Designing a small binder for a bacterial glycosyltransferase

The target is a glycosyltransferase, a sugar-transferring enzyme, from Priestia megaterium. The binding site is mostly helical, with hydrophobic and aromatic side chains interspersed with charged ones.

The target sequence is: MLPNEIENFLEKGKKPIVVSFSSMPLKSPSIFKQKLVQALKETDNRAIVLTGTSGMRFNQQENILAVKDASHRLLFKRAKGIIHHGGVGTMSEALLSGIPQIIIPFTVDQPFWANLLYKKGYSLKPLQEKNLQVFELVQALEQVENKEYIENAQQIKSIIQSENGLYQAVQHIESVVHNAKKK

The starting binder, a three-helix design of 68 residues, is: SGVYRLGERLLEAAETANEEEIEKIAMQLILLFARGMDENDDEDERRRISAFADDIEARVDEVLRALQ

This is the structural model for those sequences.
Amino acid sequence: MLPNEIENFLEKGKKPIVVSFSSMPLKSPSIFKQKLVQALKETDNRAIVLTGTSGMRFNQQENILAVKDASHRLLFKRAKGIIHHGGVGTMSEALLSGIPQIIIPFTVDQPFWANLLYKKGYSLKPLQEKNLQVFELVQALEQVENKEYIENAQQIKSIIQSENGLYQAVQHIESVVHNAKKK
Amino acid sequence: SGVYRLGERLLEAAETANEEEIEKIAMQLILLFARGMDENDDEDERRRISAFADDIEARVDEVLRALQ
């Protein structure tokens, strides 16, 4: 079960953006927080922030609930969009939620998996913390509401949870390699 | 055992720089990682899945760098 604090926040208004950097520190937590707060204001969004070890600190605010941690499995499906650091576990939970995701890779090279998901349309364009601009976050938050990204997120969730769908995806890909020149 | 075999096939595709095959197998692996996360309540097993995914990424990067 989600804590009562989170459930109360969810019930008080529209679906929030969920932000999870719980397993990795940010390089500049206060700078990222300032840009996030501004982008949420400009897009009229509310958020739940899982602060974990990120270094972000929030004062009490009506539109932002900051907590240390919460179950990704229970929380992500309640979101309008998910912002996270791109760990495979977190990425998988976002895929299972059927909710659009925005990956902000921590200071390492952009991960192979994040670039793959973006190319296939199963995540929004990855952003970088270094030199991140407020307008980039605003655009990403607006794109969370894009019907195509919403439909793609729902589609891959369905494929993952369907035994037949997963089997067909594997068989189709192998078959297509043999016939690629015809198209 | 299935994900292990796909991991080896991904590395083979990387060794030949076959971008289409790399992407195909990598998508199959992502789907299986996510399915494995969905089916397992065991934190140790979920951790093993994540570690395997990280290992495959590192090995793919190494192979691709060696071809440049």
């Amino acid at each position: 079960m989600l804590p009562n604090e989170i459930e109360n926040f969810l019930e008080k208004g529209k679906k929030p953006i969920v932000v999870s950097f719980s397993s990795m520190p940010l390089k500049s937590p206060s700078i990222f927080k300032q840009k996030l707060v501004q982008a949420l204001k400009e897009t009229d969004n509310r958020a739940i922030v899982l602060t974990g070890t990120s270094g972000m600190r929030f004062n009490q605010q009506e539109n932002i609930l900051a907590v240390k941690d919460a179950s990704h499995r229970l929380l992500f499906k309640r979101a309008k969009g998910i912002i996270h650091h791109g760990g495979v576990g977190t990425m998988s939970e976002a895929l299972l939620s059927g909710i659009p995701q925005i990956i902000i890779p921590f200071t390492v090279d952009q991960p192979f998996w994040a670039n793959l998901l973006y190319k296939k349309g199963y995540s929004l364009k990855p952003l970088q913390e270094k030199n991140l601009q407020v307008f980039e976050l605003v655009q990403a938050l607006e794109q969370v509401e894009n019907k195509e990204y919403i439909e793609n997120a729902q589609q891959i969730k369905s494929i993952i949870q369907s035994e037949n769908g997963l089997y067909q995806a594997v068989q189709h890909i192998e078959s297509v390699v043999h016939n690629a020149k015809k198209k | 055992s299935g994900v292990y075999r796909l991991g080896e096939r991904l590395l083979e595709a990387a060794e030949t720089a076959n971008e289409e095959e790399i992407e195909k197998i990598a998508m199959q692996l992502i789907l299986l990682f996510a399915r494995g996360m969905d089916e397992n309540d065991d934190e140790d097993e979920r951790r093993r899945i994540s570690a395997f995914a990280d290992d495959i990424e590192a090995r793919v990067d190494e192979v691709l760098r060696a071809l440049q």

All structures and binding outcomes here are computational estimates, and none has been measured. Each round makes replacements in the reference, the best design so far, which is initially the starting binder.

What happens with Ala34Arg and Arg35Ala together? In the binder's second helix, Ala34 rests against target Ser92 and Ile160, while Arg35 hydrogen-bonds to the Ile160 backbone and pairs with target Glu163. The variant comes out far behind in the prediction, with no reliable placement on the target. Crowding at position 34 or the loss of Arg35's bonds could be responsible.

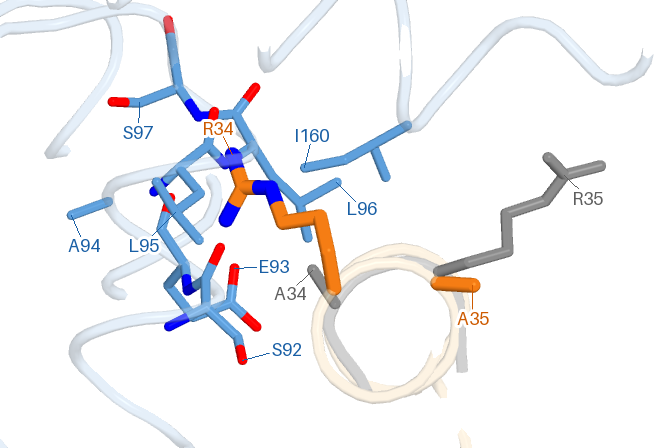
Ala34Arg and Arg35Ala are overlaid on the reference pose, with old side chains gray, new ones orange and target residues, including Ser92 and Ile160, blue. These views use one predicted model apiece and draw its polar contacts as dashes; a bond that most other predictions lack is treated as absent in the text.

How does Lys24Leu fare? Lys24, also in the second helix, lies against target Glu174. Predicted binding is essentially unchanged, and the reference stays. Leucine reaches target Ile173 and Val176 instead, apparently an even trade.

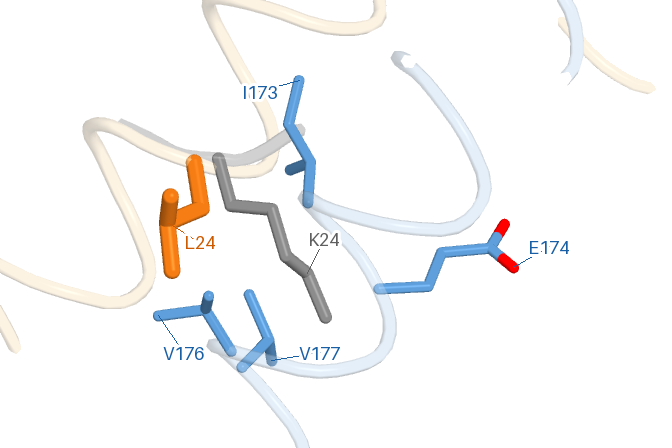
Lys24Leu is shown with target Ile173, Glu174 and Val176.

What does Ala53Lys do? Ala53, in the third helix, touches target Val88, and its backbone hydrogen-bonds to target Trp113. The modelled interface deteriorates sharply. The binder shifts and the lysine finds no lasting partner, suggesting that a long, charged side chain does not fit here.

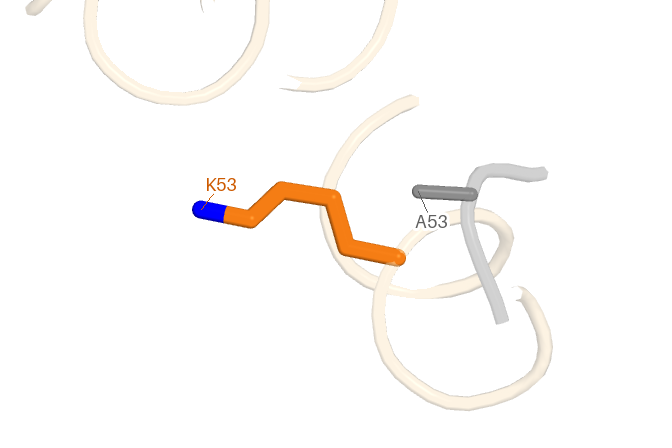
Ala53Lys is shown with the old binder overlaid on the new pose.

What about Glu20Pro? Glu20 sits early in the second helix and has no consistent contact with the target. The calculation strongly disfavors the replacement and yields no dependable pose. Proline lacks a backbone amide hydrogen and may distort this binding helix.

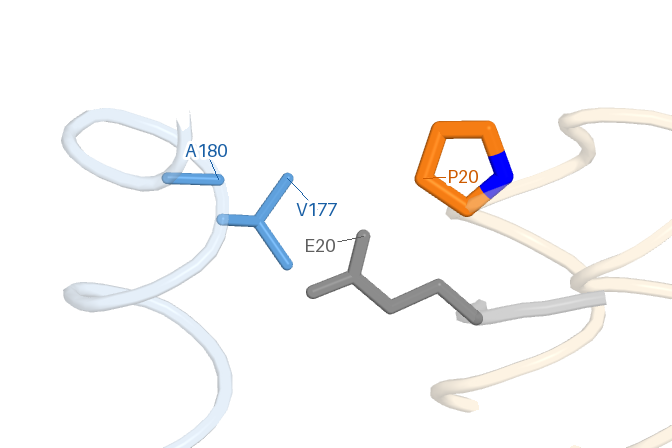
Glu20Pro is overlaid on the reference pose near target Val177 and Ala180.

How does the design respond to Glu19Asp? Binder Glu19 forms a salt bridge with target Lys119. Predicted binding is greatly reduced, and the binder's placement becomes uncertain. Aspartate keeps the charge but is one carbon shorter, so reach may matter, though that hardly explains so large an effect.

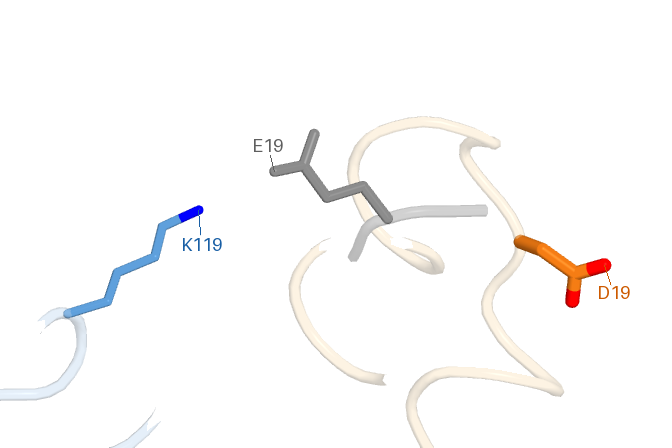
Glu19Asp is overlaid on the reference pose beside target Lys119.

What comes of pairing Met27Tyr with Ile30Phe? Midway along the second helix, Met27 contacts target Leu116, Lys120 and Tyr122, and Ile30 meets target Trp113 and Leu117. The result is a poorer predicted binder. Phe30 adds target Val88, Met91 and Leu95, but Tyr27 loses Leu116, and binder Glu23 loses its salt bridge to Lys120. One or both rings may be too bulky for the helix to sit well.

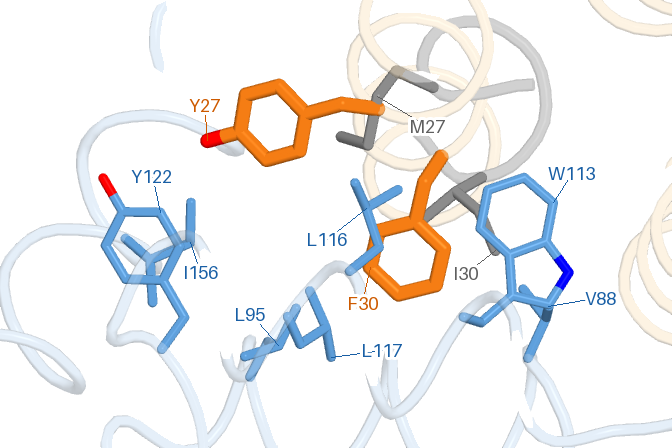
Met27Tyr and Ile30Phe appear among target residues including Trp113, Leu116, Leu117 and Tyr122.

What is the effect of Arg9Lys? Arg9, in the first helix, pairs with target Glu174. The variant comes out about level in the prediction and is not kept. Lys9 has no stable partner and the binder shifts, with new contacts, such as binder Val3 on target Ile173, perhaps compensating.

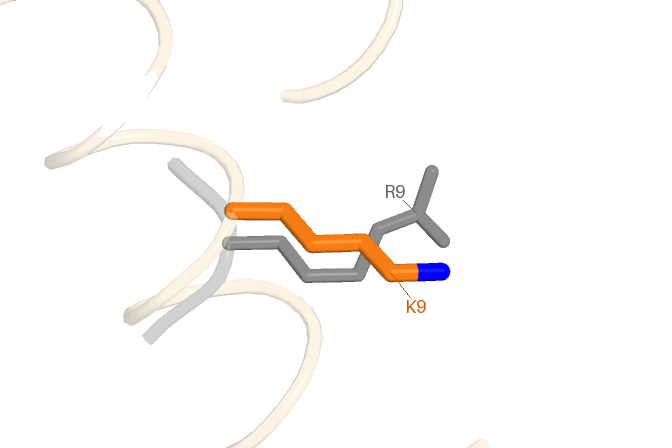
Arg9Lys is shown with the old binder overlaid on the new pose.

How do Glu19Gln and Glu23Thr fare together? Both binder glutamates pair with target Lys119, and Glu23 also pairs with target Lys120 and touches Leu116. This variant falls far behind in the prediction. Gln19 loses steady contact and Thr23 keeps only Leu116. Removing the negative charge opposite the lysines is a plausible cause, though neither replacement can be singled out.

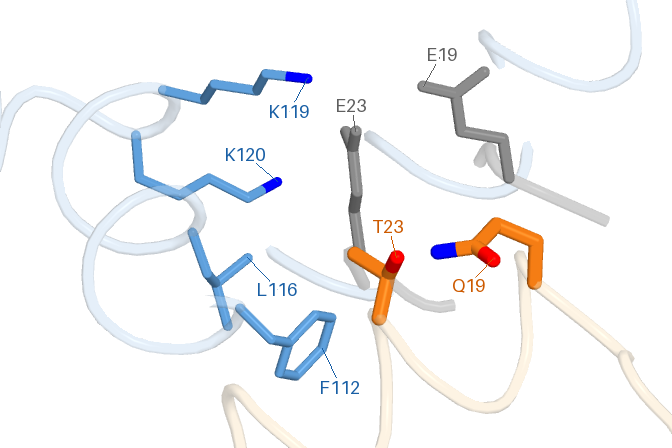
Glu19Gln and Glu23Thr are shown with target Leu116, Lys119 and Lys120.

What follows from Asp38Gly with Glu57Val? Asp38, in the second helix, pairs with target Arg73 and touches Leu96. Glu57, in the third, lies against target Pro111, Phe112 and Trp113 and hydrogen-bonds to the Phe112 backbone. Predicted binding is reduced. Gly38 only grazes its old partners, and Val57 meets target Val88 and Trp113 without a hydrogen bond. Lost polar bonds at either position may explain it.

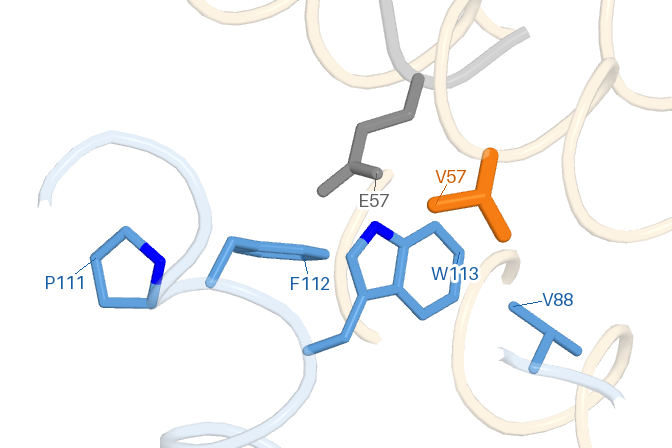
Glu57Val is shown with target Val88, Pro111, Phe112 and Trp113.

What about Leu31Ile with Glu57Asp? Binder Leu31 nestles among target Ile156, Ile159, Ile160 and Leu166, while Glu57 holds the target's Phe112 backbone. The calculation disfavors the pair. Ile31 retains only Ile156 and Ile160, and Asp57 hydrogen-bonds to target Trp113 instead. Isoleucine may fill the hydrophobic patch less well, or aspartate may be too short.

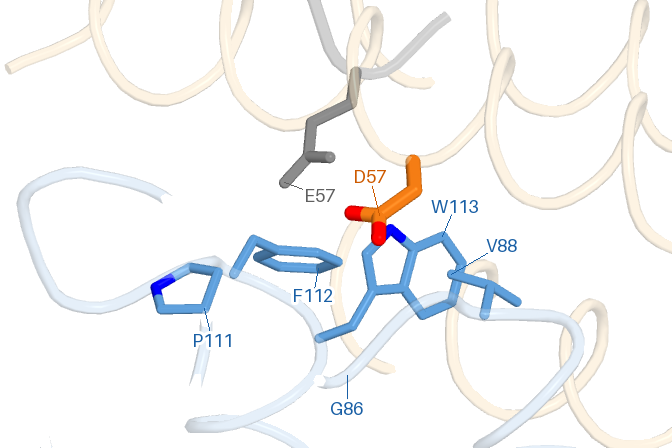
Glu57Asp is shown with target residues including Val88, Phe112 and Trp113.

What do Lys24Glu and Met37Leu do together? Binder Lys24 touches target Glu174. Met37, late in the second helix, lies on target Gly89 and Ser92, and its backbone hydrogen-bonds to target Arg73. The modelled interface improves greatly, and this variant becomes the reference. Leu37 sits against target Ser92 and Glu93, while Glu24 only brushes target Lys120 and Val176. The binder shifts, bringing its Leu6 and Leu10 onto target Ile173 and its Ala13 onto target Val177. This hydrophobic packing by the first helix may explain the gain, which belongs to the pair of replacements.

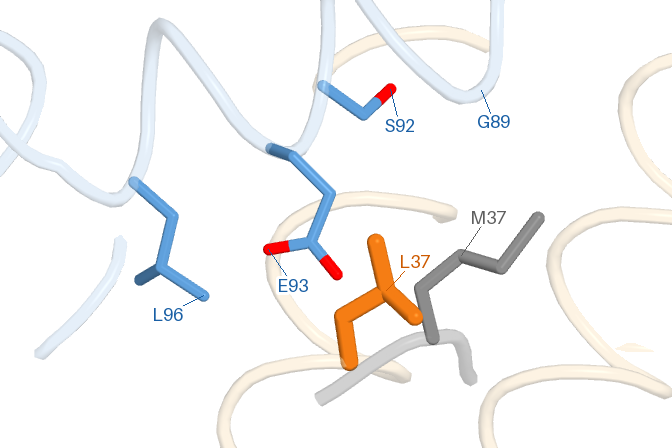
Met37Leu is shown with target Gly89, Ser92, Glu93 and Leu96.

How does Glu57Gln fare? In the new reference, binder Glu57 contacts target Gly87, Val88 and Trp113 and hydrogen-bonds to the Val88 backbone. The variant is a better predicted binder and takes over as the reference. Gln57 keeps those contacts and adds a hydrogen bond to the backbone of target Gly86. Glutamine has the same reach as glutamate but can donate hydrogen bonds as well as accept them, which probably suits this stretch of backbone.

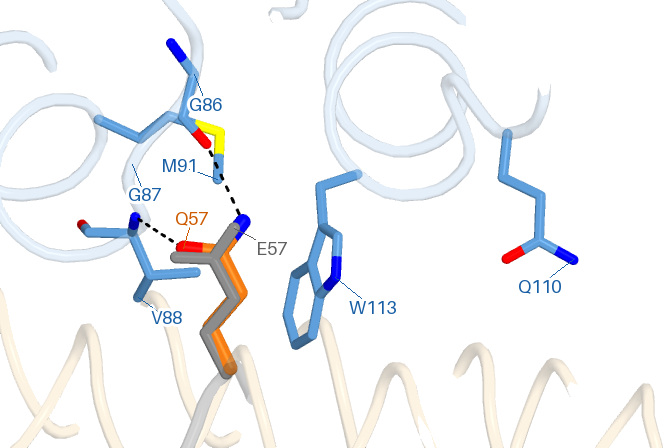
Glu57Gln is shown with target residues including Gly86, Gly87, Val88 and Trp113.

What happens with Ala53Gln? Binder Ala53 rests on target Val88 in this reference. Predicted binding is sharply reduced. Gln53 makes only glancing contact with target Val88, Gly89 and Ser92, and binder Leu10 leaves target Ile173. Together with the lysine result, this suggests that the position has room for only a small side chain.

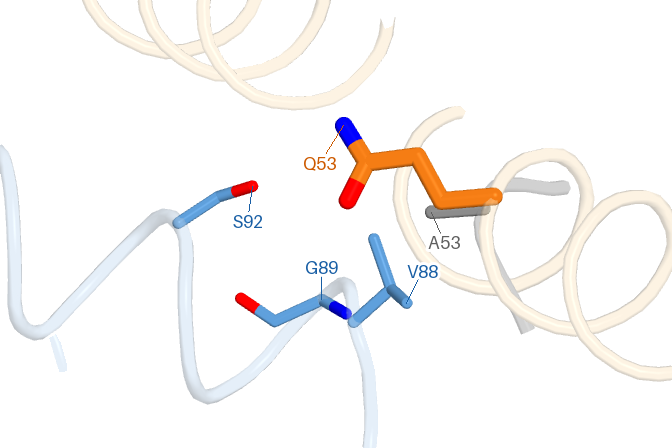
Ala53Gln is shown with target Val88, Gly89 and Ser92.

What does reversing a charge with Glu24Arg do? Binder Glu24 now hydrogen-bonds to target His172. The calculation has no clear preference, so glutamate stays. Arg24 finds no regular partner, which suggests that the bond to His172 contributes little.

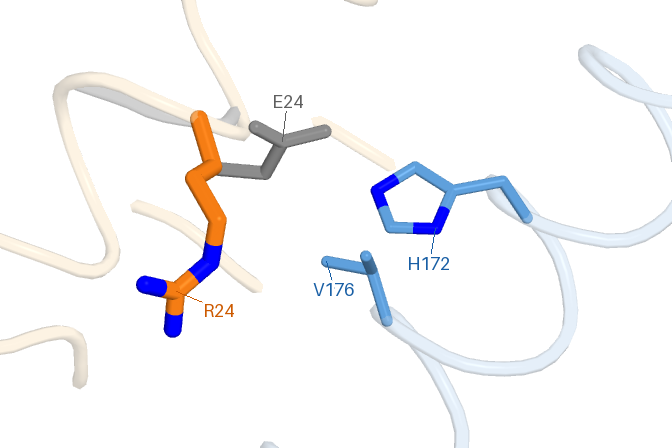
Glu24Arg is shown with target His172 and Val176.

How does the design respond to Leu6Phe? Leu6, in the first helix, leans on target Ile173. Predicted binding is about the same, and leucine is retained. Phenylalanine touches the same residue, so its larger ring seems to add nothing.

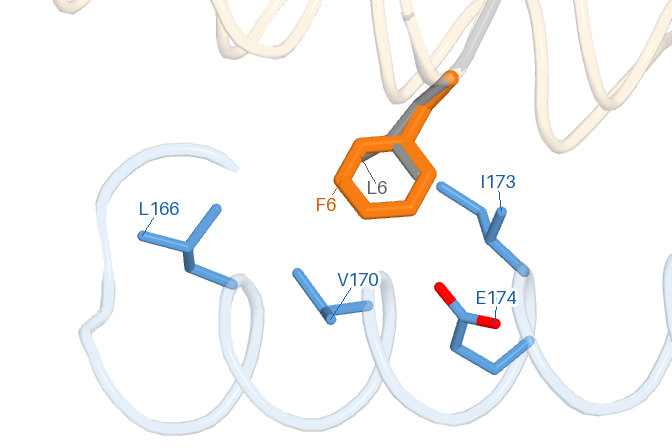
Leu6Phe is shown with target Leu166, Val170, Ile173 and Glu174.

What is the effect of Arg65Asp? Arg65, late in the third helix, makes no persistent contact with the target. The variant comes out roughly even in the prediction and is not adopted. Asp65 gains a hydrogen bond to target Gln110, but at the edge of an interface such a bond may be worth little more than one to water.

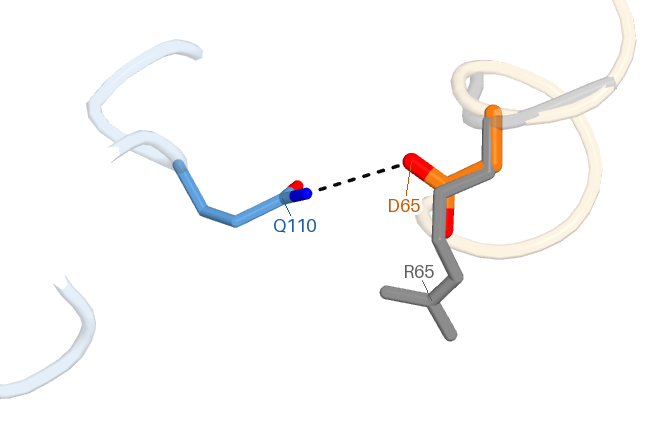
Arg65Asp is shown with target Gln110.

The best design overall carries Lys24Glu, Met37Leu and Glu57Gln. It is a far better predicted binder than the start, and its interface is modelled with confidence.

Its sequence is: SGVYRLGERLLEAAETANEEEIEEIAMQLILLFARGLDENDDEDERRRISAFADDIQARVDEVLRALQ

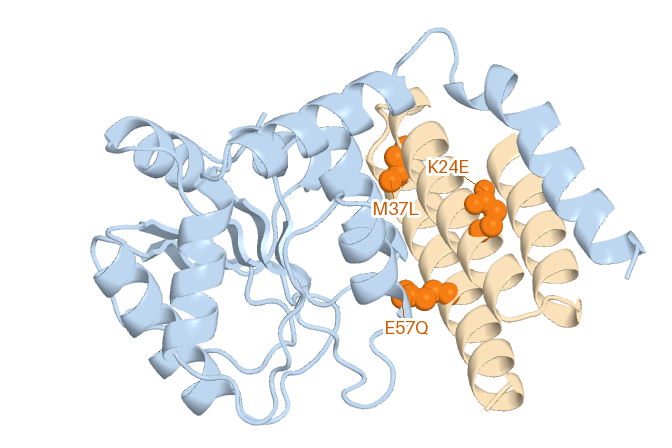
The final complex shows the target in pale blue and the binder in pale orange, with Lys24Glu, Met37Leu and Glu57Gln as orange spheres.

For this target, the predictions favor a second helix with a hydrophobic, nonaromatic face. Binder Met27 and Ile30 cover the region around target Trp113, Leu116 and Leu117, Leu31 meets target Ile156 and Ile160, and Ala34 and Leu37 lie against target Ser92. Leu37 is the likelier source of the large predicted gain, since position 24 tolerates very different side chains, but it was never tested alone. On the flanks, the favored design has leucines at binder positions 6 and 10 against target Ile173, a small alanine at 53 against target Val88, and a neutral glutamine at 57 bonding to the target's backbone.

The predictions also favor keeping binder Glu19 and Glu23, although only Glu23 still pairs with target Lys119 in the final model. They disfavor long side chains at 53, proline at 20, the aromatic pair at 27 and 30, and swapping Ala34 with Arg35. The individual replacements tried at 6, 9, 24 and 65 make little predicted difference, even when they add a contact.